Q: An exposed helical leucine marks this site on dihydroneopterin triphosphate 2'-epimerase from Gammaproteobacteria. The target's sequence is: MPRLEPGMARIRVKDLRLRTFIGIKEEEILNKQDVLINLTILYPAADAVEVNDIEHALNYRTITKAIIRHVEENRFALLERMTQEILDLVMENPAVRYAEVEVDKPHALRFAESVSITLAGHR

The starting design, a 93-residue minibinder, is: HATQQEQEELERRFRRLRAFVMEIAQDPNASPALRQLARAQLEQLRDILRNGGLTLEQGRAVMRAMLHTIVTAIFADQRRQRRERRAQGQQQQ

Predicted structure:
């Protein structure tokens, strides 16, 4: 995680809970699983803060809606592929300098709270 | 060496696969090719469930093959849809 430099903002989307199909085993093909998605996005915010203008702010609602639609409308063979595709959606916004996407499968292991994959991208 | 319980469990798995494949055959967002494959699998599943005649080992192998075939086709259809959305977005920009 890069340092938060002056003039940059960090937005976090915490524990976005969705249901989808992940995996290629019979049970995974036929049954949806819960996933938790955590995003960290760094973007330049100095102009938005100075002029108090929504046009200079990051539209995290649009980013989140695209993620929800993508995850709910598709199937994924690998958690890594799902996480990468989510990261790609976030990085489509040119204002995003750095993004980190973590996807958890809660209770995927009997005695663990979750198994997660984290991928990151930068400009 | 199948038991009565194992044979009944396999039949339940085939009925569940039939329900899954039927949803794909009826999905308006699925390509015509994917829906046609799903319809062909439904015919095969009806024969399996009506006629039987498979050993437990043969049934498990058929189940794996049918799942692999339809799931592979689903992922290919998703890749096609994604490419088409990107091409349409690029033309609009």
């Amino acid at each position: 995680m890069p340092r938060l430099e002056p003039g940059m903002a960090r937005i976090r989307v915490k524990d976005l809970r969705l249901r989808t199909f992940i995996g290629i085993k019979e049970e995974e093909i036929l049954n949806k699983q819960d996933v938790l998605i955590n995003l960290t996005i760094l973007y330049p915010a100095a102009d938005a803060v100075e002029v108090n203008d929504i046009e200079h702010a990051l539209n995290y609602r649009t980013i989140t809606k695209a993620i929800i639609r993508h995850v709910e409308e598709n199937r994924f063979a690998l958690l890594e592929r799902m996480t990468q595709e989510i990261l790609d959606l976030v990085m489509e916004n040119p204002a995003v300098r750095y993004a980190e996407v973590e996807v958890d499968k809660p209770h995927a292991l009997r005695f663990a709270e979750s198994v997660s994959i984290t991928l990151a991208g930068h400009r | 060496h199948a038991t009565q319980q194992e044979q009944e469990e396999l039949e339940r798995r085939f009925r569940r696969l039939r329900a899954f494949v039927m949803e794909i055959a009826q999905d308006p967002n699925a390509s015509p090719a994917l829906r046609q494959l799903a319809r062909a699998q439904l015919e095969q599943l009806r024969d399996i469930l009506r006629n039987g005649g498979l050993t437990l080992e043969q049934g498990r192998a058929v189940m794996r093959a049918m799942l692999h075939t339809i799931v592979t086709a689903i992922f290919a259809d998703q890749r096609r849809q994604r490419r088409e959305r990107r091409a349409q977005g690029q033309q609009q920009q």

How do they meet?

A: The binder's first and third helices face the target's helical E26, I29 and L30. The third also reaches loop residues N74 to A77 and helical E85. All structures and binding outcomes here come from computer prediction, not measurement. Substitutions are always in the binder, and each variant is compared with the reference, the best design so far.

Q: Does the R13E+M63F variant gain or lose affinity?

A: It is predicted to lose a great deal. Binder R13, in helix 1, forms a salt bridge with target E26, and M63, in helix 3, rests against the same glutamate. The variant has no reliable placement. Charge repulsion and a bulky ring are both plausible causes.

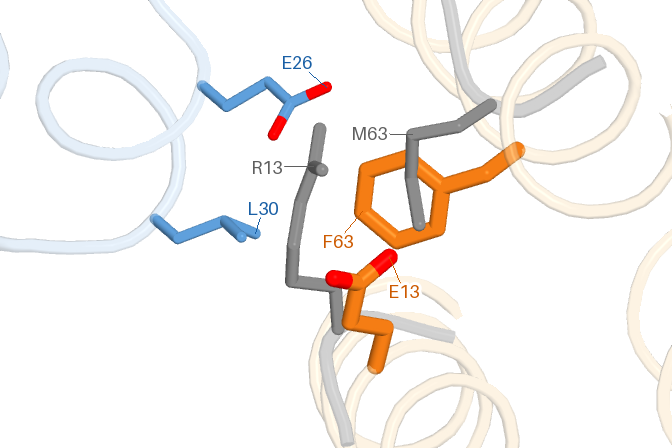
R13E and M63F near target E26 and L30, with old side chains gray, new ones orange and target residues blue. The close-ups each come from a single predicted structure, whose polar contacts are dashed; the discussion ignores those that don't recur across predictions.

Q: Can I order E6D+F75Y without worrying about losing binding?

A: No, predicted binding drops. Binder position 6 has no lasting target contact either way. In helix 3, tyrosine keeps phenylalanine's contacts with target R75, F76 and A77 and adds a hydrogen bond to the A77 backbone, while binder I74 meets target R75. These contacts don't explain the loss.

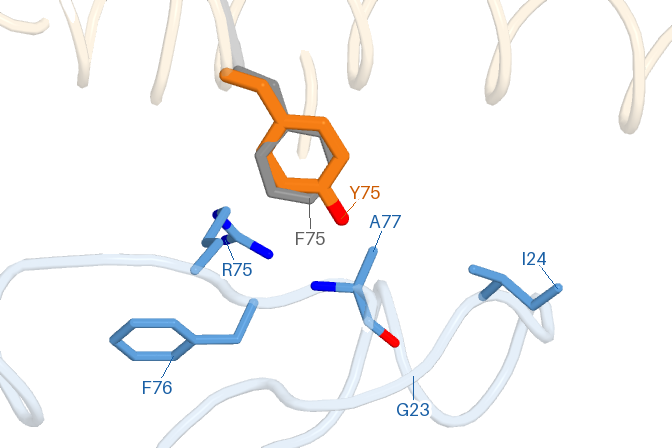
F75Y beside target R75, F76 and A77.

Q: In which direction does R60E+M66L push binding?

A: Nowhere; predicted binding stays about level. Both positions lie in helix 3 without consistent target contact, before or after. The reference remains the starting design.

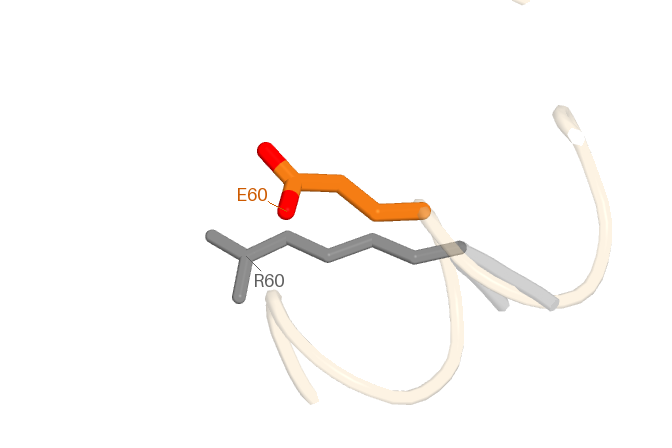
R60E, with no target residue close enough to draw.

Q: Does L17A+F20V weaken binding?

A: No, it strengthens predicted binding, and this becomes the reference. In helix 1, binder F20 lies against target I29, L30 and R75, whereas valine touches only L30. Binder L17 has no stable contact, but alanine grazes L30. Binder R16 gains a hydrogen bond to that leucine's backbone, binder L67 reaches its side, and binder I74 meets target R75. Smaller side chains may let the helices settle around the leucine, though neither substitution is tested alone.

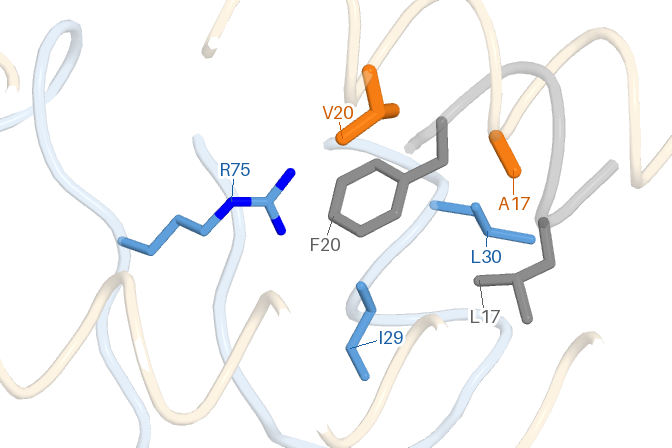
L17A and F20V near target I29, L30 and R75.

Q: Evaluate R60E+M66L on this reference: better binder, worse binder, or equivalent?

A: Better, as modelled, so both substitutions are carried forward with L17A+F20V. Neither position engages the target, yet binder A17 now sits firmly against target L30 and binder M63 against target E26. Any benefit seems indirect and, given this pair's earlier neutral result, may depend on the background.

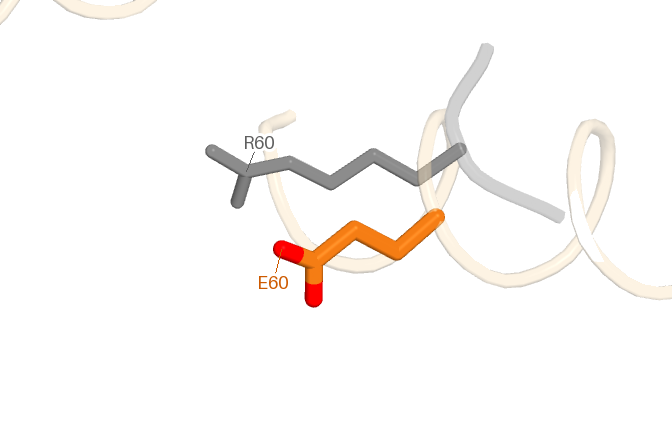
R60E, with no target residue within drawing range.

Q: Does the A17R+R82K variant gain or lose affinity?

A: It loses heavily in the prediction. Binder residue 17 trades target L30 for E26, making a salt bridge and a backbone hydrogen bond. In helix 3, K82 keeps arginine's salt bridge to target E85 without the close approach to positively charged target R81. But the binder shifts, its R16 leaves target L30, and its M63 leaves target E26. The long arginine may disrupt the fit around the leucine.

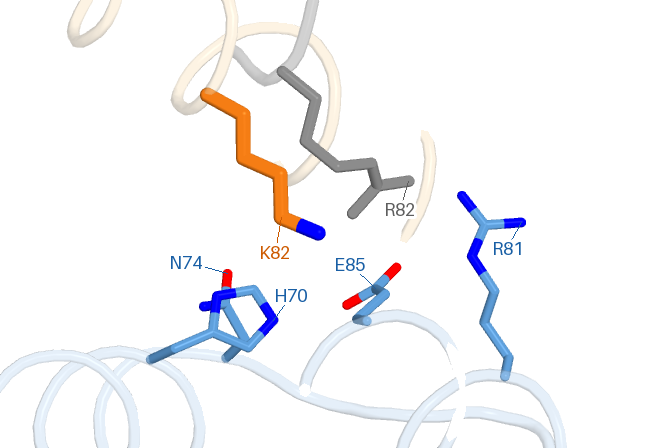
R82K near target H70, N74, R81 and E85.

Q: Can I order I74H+R82Y without risking binding?

A: No, binding is expected to fall sharply. Binder I74, in helix 3, leans on target R75, while histidine finds no lasting partner. Binder Y82 gives up the bridge to target E85 and only brushes R81 and D88. Binder A17 and V20 both leave target L30. New contacts, including a salt bridge from binder E23 to target R75, apparently don't compensate.

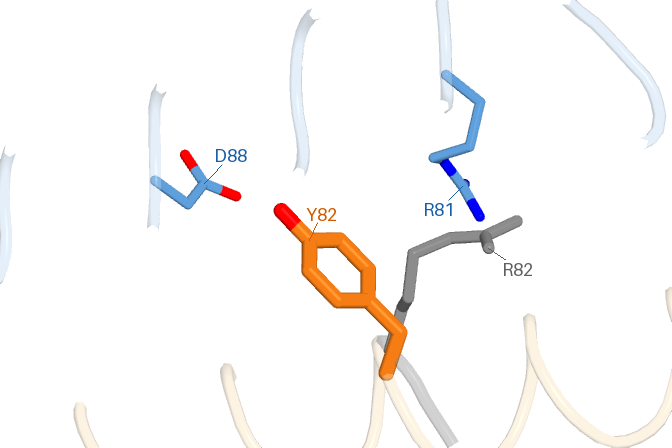
R82Y near target R81 and D88, with the old binder overlaid on the new pose.

Q: Which way does M63H+V71M push binding?

A: Steeply downward, by prediction. In helix 3, H63 still touches target E26, and M71 extends valine's contact with target I29 to R75 as well. Salt bridges appear elsewhere, but binder A17 loses target L30 and binder R16 loses its hydrogen bond to that residue's backbone. The longer methionine could be nudging the helices out of place.

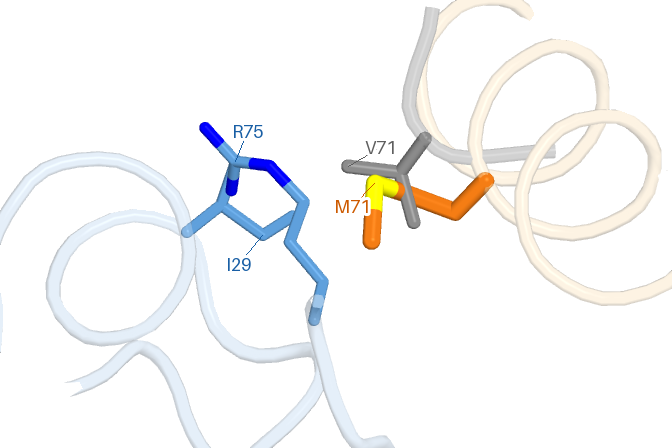
V71M beside target I29 and R75.

Q: Does R16H+A17K weaken binding?

A: Yes, predicted binding is much weaker. Both helix 1 positions still touch target L30, and histidine even keeps the backbone hydrogen bond. The losses are in helix 3, where binder L67 leaves target L30 and binder Q78 loses its hydrogen bond to the target's R75 backbone. Lysine in alanine's small space may unsettle the wider interface.

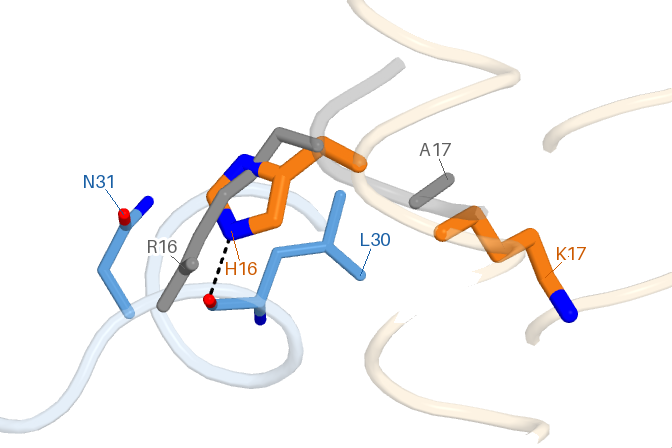
R16H and A17K beside target L30 and N31.

Q: Is V20I+R82L a better binder, a worse one, or equivalent?

A: About equivalent in the model, so the reference stands. Binder I20 keeps valine's contact with target L30 and adds F21, although binder A17 slips off L30. Binder L82 only skims target R81 and E85, losing both the salt bridge and the like-charge encounter. Binder R85 and R86 form bridges to target E92 and D88, which may offset the loss.

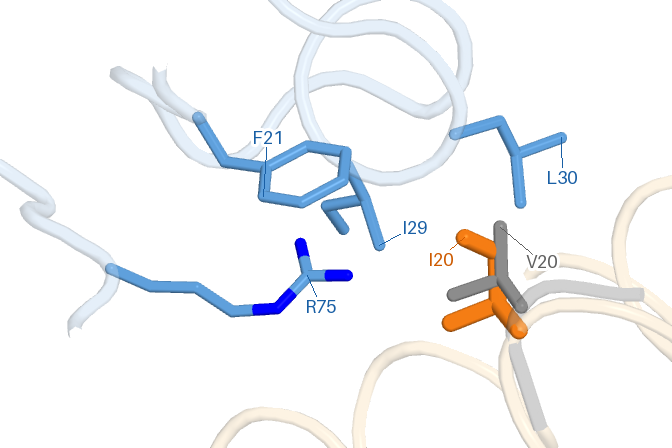
V20I among target F21, I29, L30 and R75.

Q: Does A17D+R82F gain or lose affinity?

A: It loses much of its predicted affinity, and no dependable binding arrangement emerges. Aspartate puts a charge where binder A17 meets the nonpolar target L30, and phenylalanine cannot replace binder R82's salt bridge to target E85. Either could contribute.

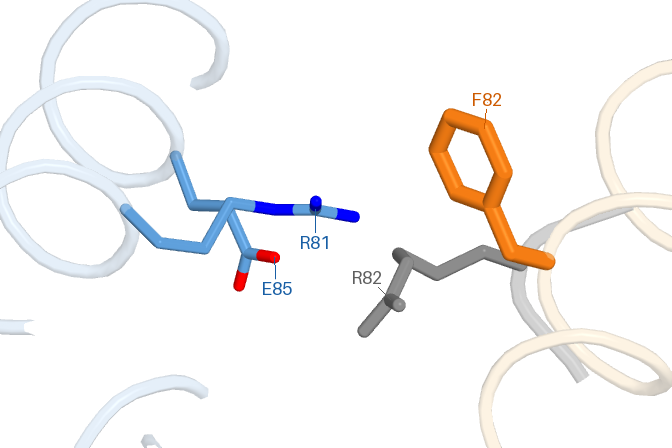
R82F near target R81 and E85, with the variant overlaid on the earlier design's pose.

Q: Can I order R16Y+L67E and expect to keep binding?

A: No, predicted binding falls steeply, with the binder's position left uncertain. Tyrosine replaces the arginine that hydrogen bonds to the target's L30 backbone. Binder L67 spans target E26, I29 and L30, so glutamate there would face a like charge and two hydrophobic side chains, probably a poor match.

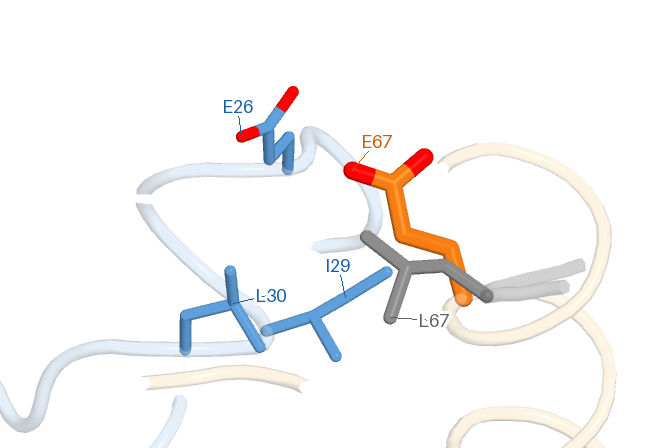
L67E near target E26, I29 and L30, with the variant overlaid on the earlier design's pose.

Q: In which direction does A17R+V71I move binding?

A: Far downward in the prediction, with no trustworthy placement. Binder A17 and V71 normally touch target L30 and I29 respectively, and both grow larger. Arginine at 17 appears in another large loss, which makes it the likelier suspect without clearing the isoleucine.

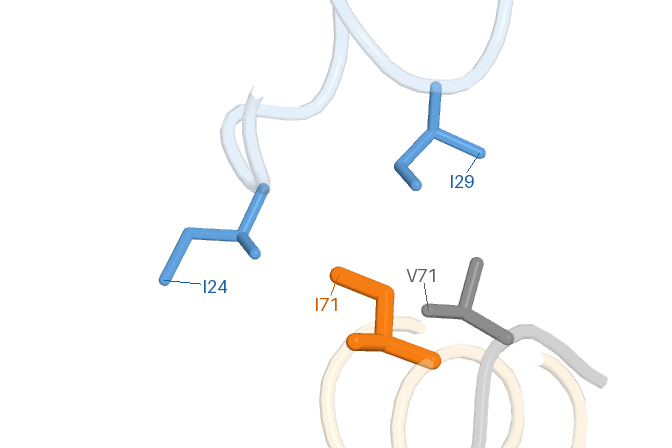
V71I near target I24 and I29.

Q: Does R13V+Q78D weaken binding?

A: Yes, greatly, according to the model, which cannot place this variant reliably. Valine cannot form binder R13's salt bridge to target E26. Binder Q78 touches target N74 and hydrogen bonds to the R75 backbone, whereas aspartate is shorter and has no side-chain hydrogen to donate. Polar anchors on both helices are probably lost together.

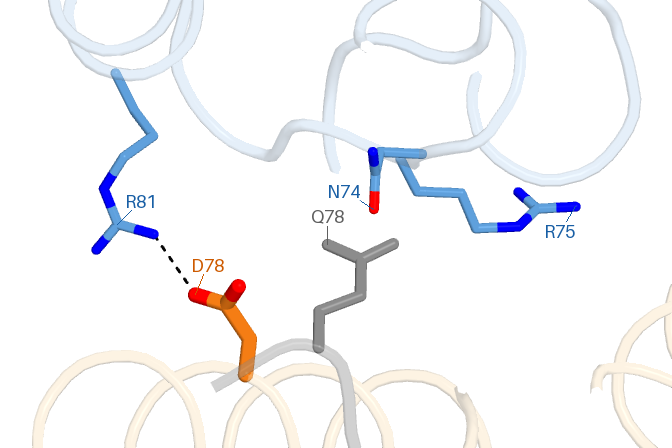
Q78D near target N74, R75 and R81.

Q: Evaluate F75M+R82Q: better, worse, or equivalent?

A: A worse binder, by prediction. Binder F75 covers target R75, F76 and A77, but methionine reaches only R75. Binder Q82 loses the salt bridge and lightly touches target H70, N74 and E85. Because an earlier variant tolerates losing that bridge, the missing ring seems the likelier cause.

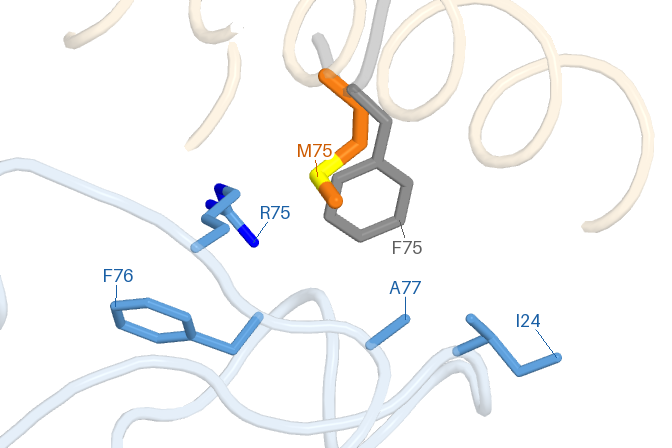
F75M near target I24, R75, F76 and A77.

Q: Does the R16H+L67Y variant gain or lose affinity?

A: Predicted affinity drops greatly, and the complex has no well-defined arrangement. Tyrosine may be too bulky where binder L67 fits against target E26, I29 and L30. Histidine replaces binder R16 beside target L30, as in another large loss, so it may share the blame.

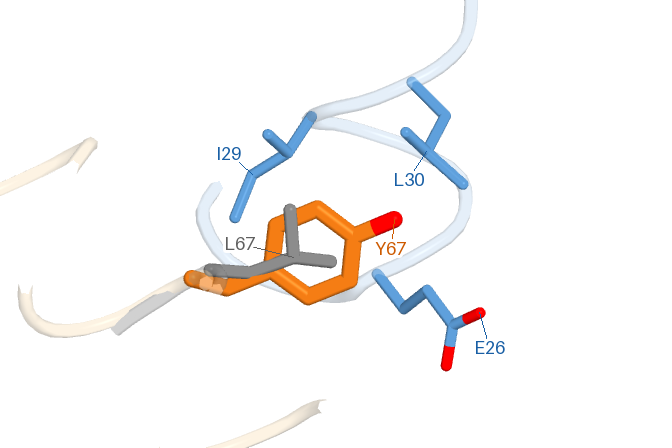
L67Y near target E26, I29 and L30.

Q: Can I order R16K+L67A without losing binding?

A: No, expect a large drop. Binder K16 still touches target L30, but hydrogen bonds to N31 instead of the L30 backbone. Binder A67 only grazes target E26 and I29. Binder A17 loses target L30 and binder Q78 loses target N74, although binder V71 gains target I24. Alanine probably leaves the center of the interface underfilled.

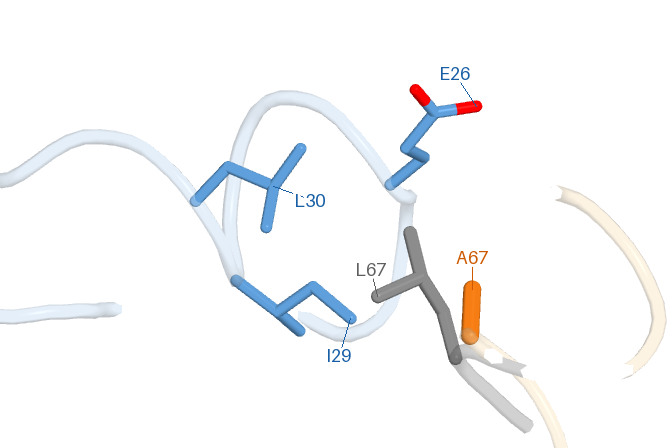
L67A near target E26, I29 and L30.

Q: Which design comes out best overall?

A: The one carrying L17A+F20V+R60E+M66L, which is predicted to bind far better than the start, with a confidently modelled interface. Its sequence is: HATQQEQEELERRFRRARAVVMEIAQDPNASPALRQLARAQLEQLRDILRNGGLTLEQGEAVMRALLHTIVTAIFADQRRQRRERRAQGQQQQ

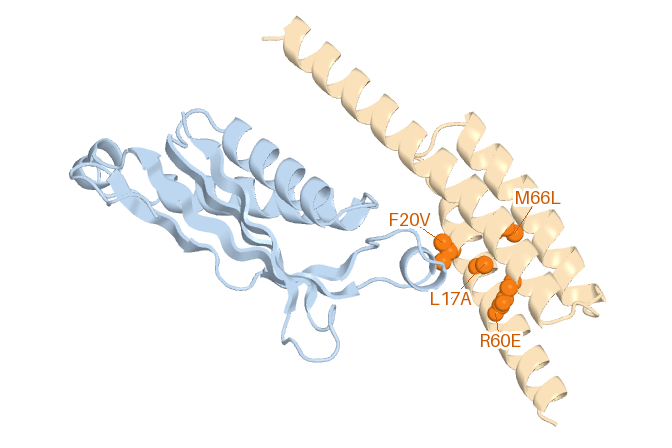
The final complex, with the target pale blue, the binder pale orange and side chains that differ from the start as orange spheres.

Q: What does this target want from a binder?

A: The predictions favor a close, mostly nonpolar fit around target I29 and L30: small alanine at binder position 17, valine or perhaps isoleucine at 20, leucine at 67 and valine at 71. Around this core, they favor binder R13 and M63 at target E26, and binder R16 bonding to the target's L30 backbone. At the target's N74 to A77 loop, they favor the binder's nonpolar I74, aromatic F75 and hydrogen-bonding Q78. Binder position 82 looks more negotiable, and E60 with L66 may help indirectly.

The predictions argue against charged residues at binder position 17, against charged, bulky or tiny ones at 67, and against replacing either arginine at 13 or 16. Every substitution comes paired with another, so these preferences are inferences. Even so, extra salt bridges repeatedly fail to rescue predicted binding when the fit around target L30 loosens.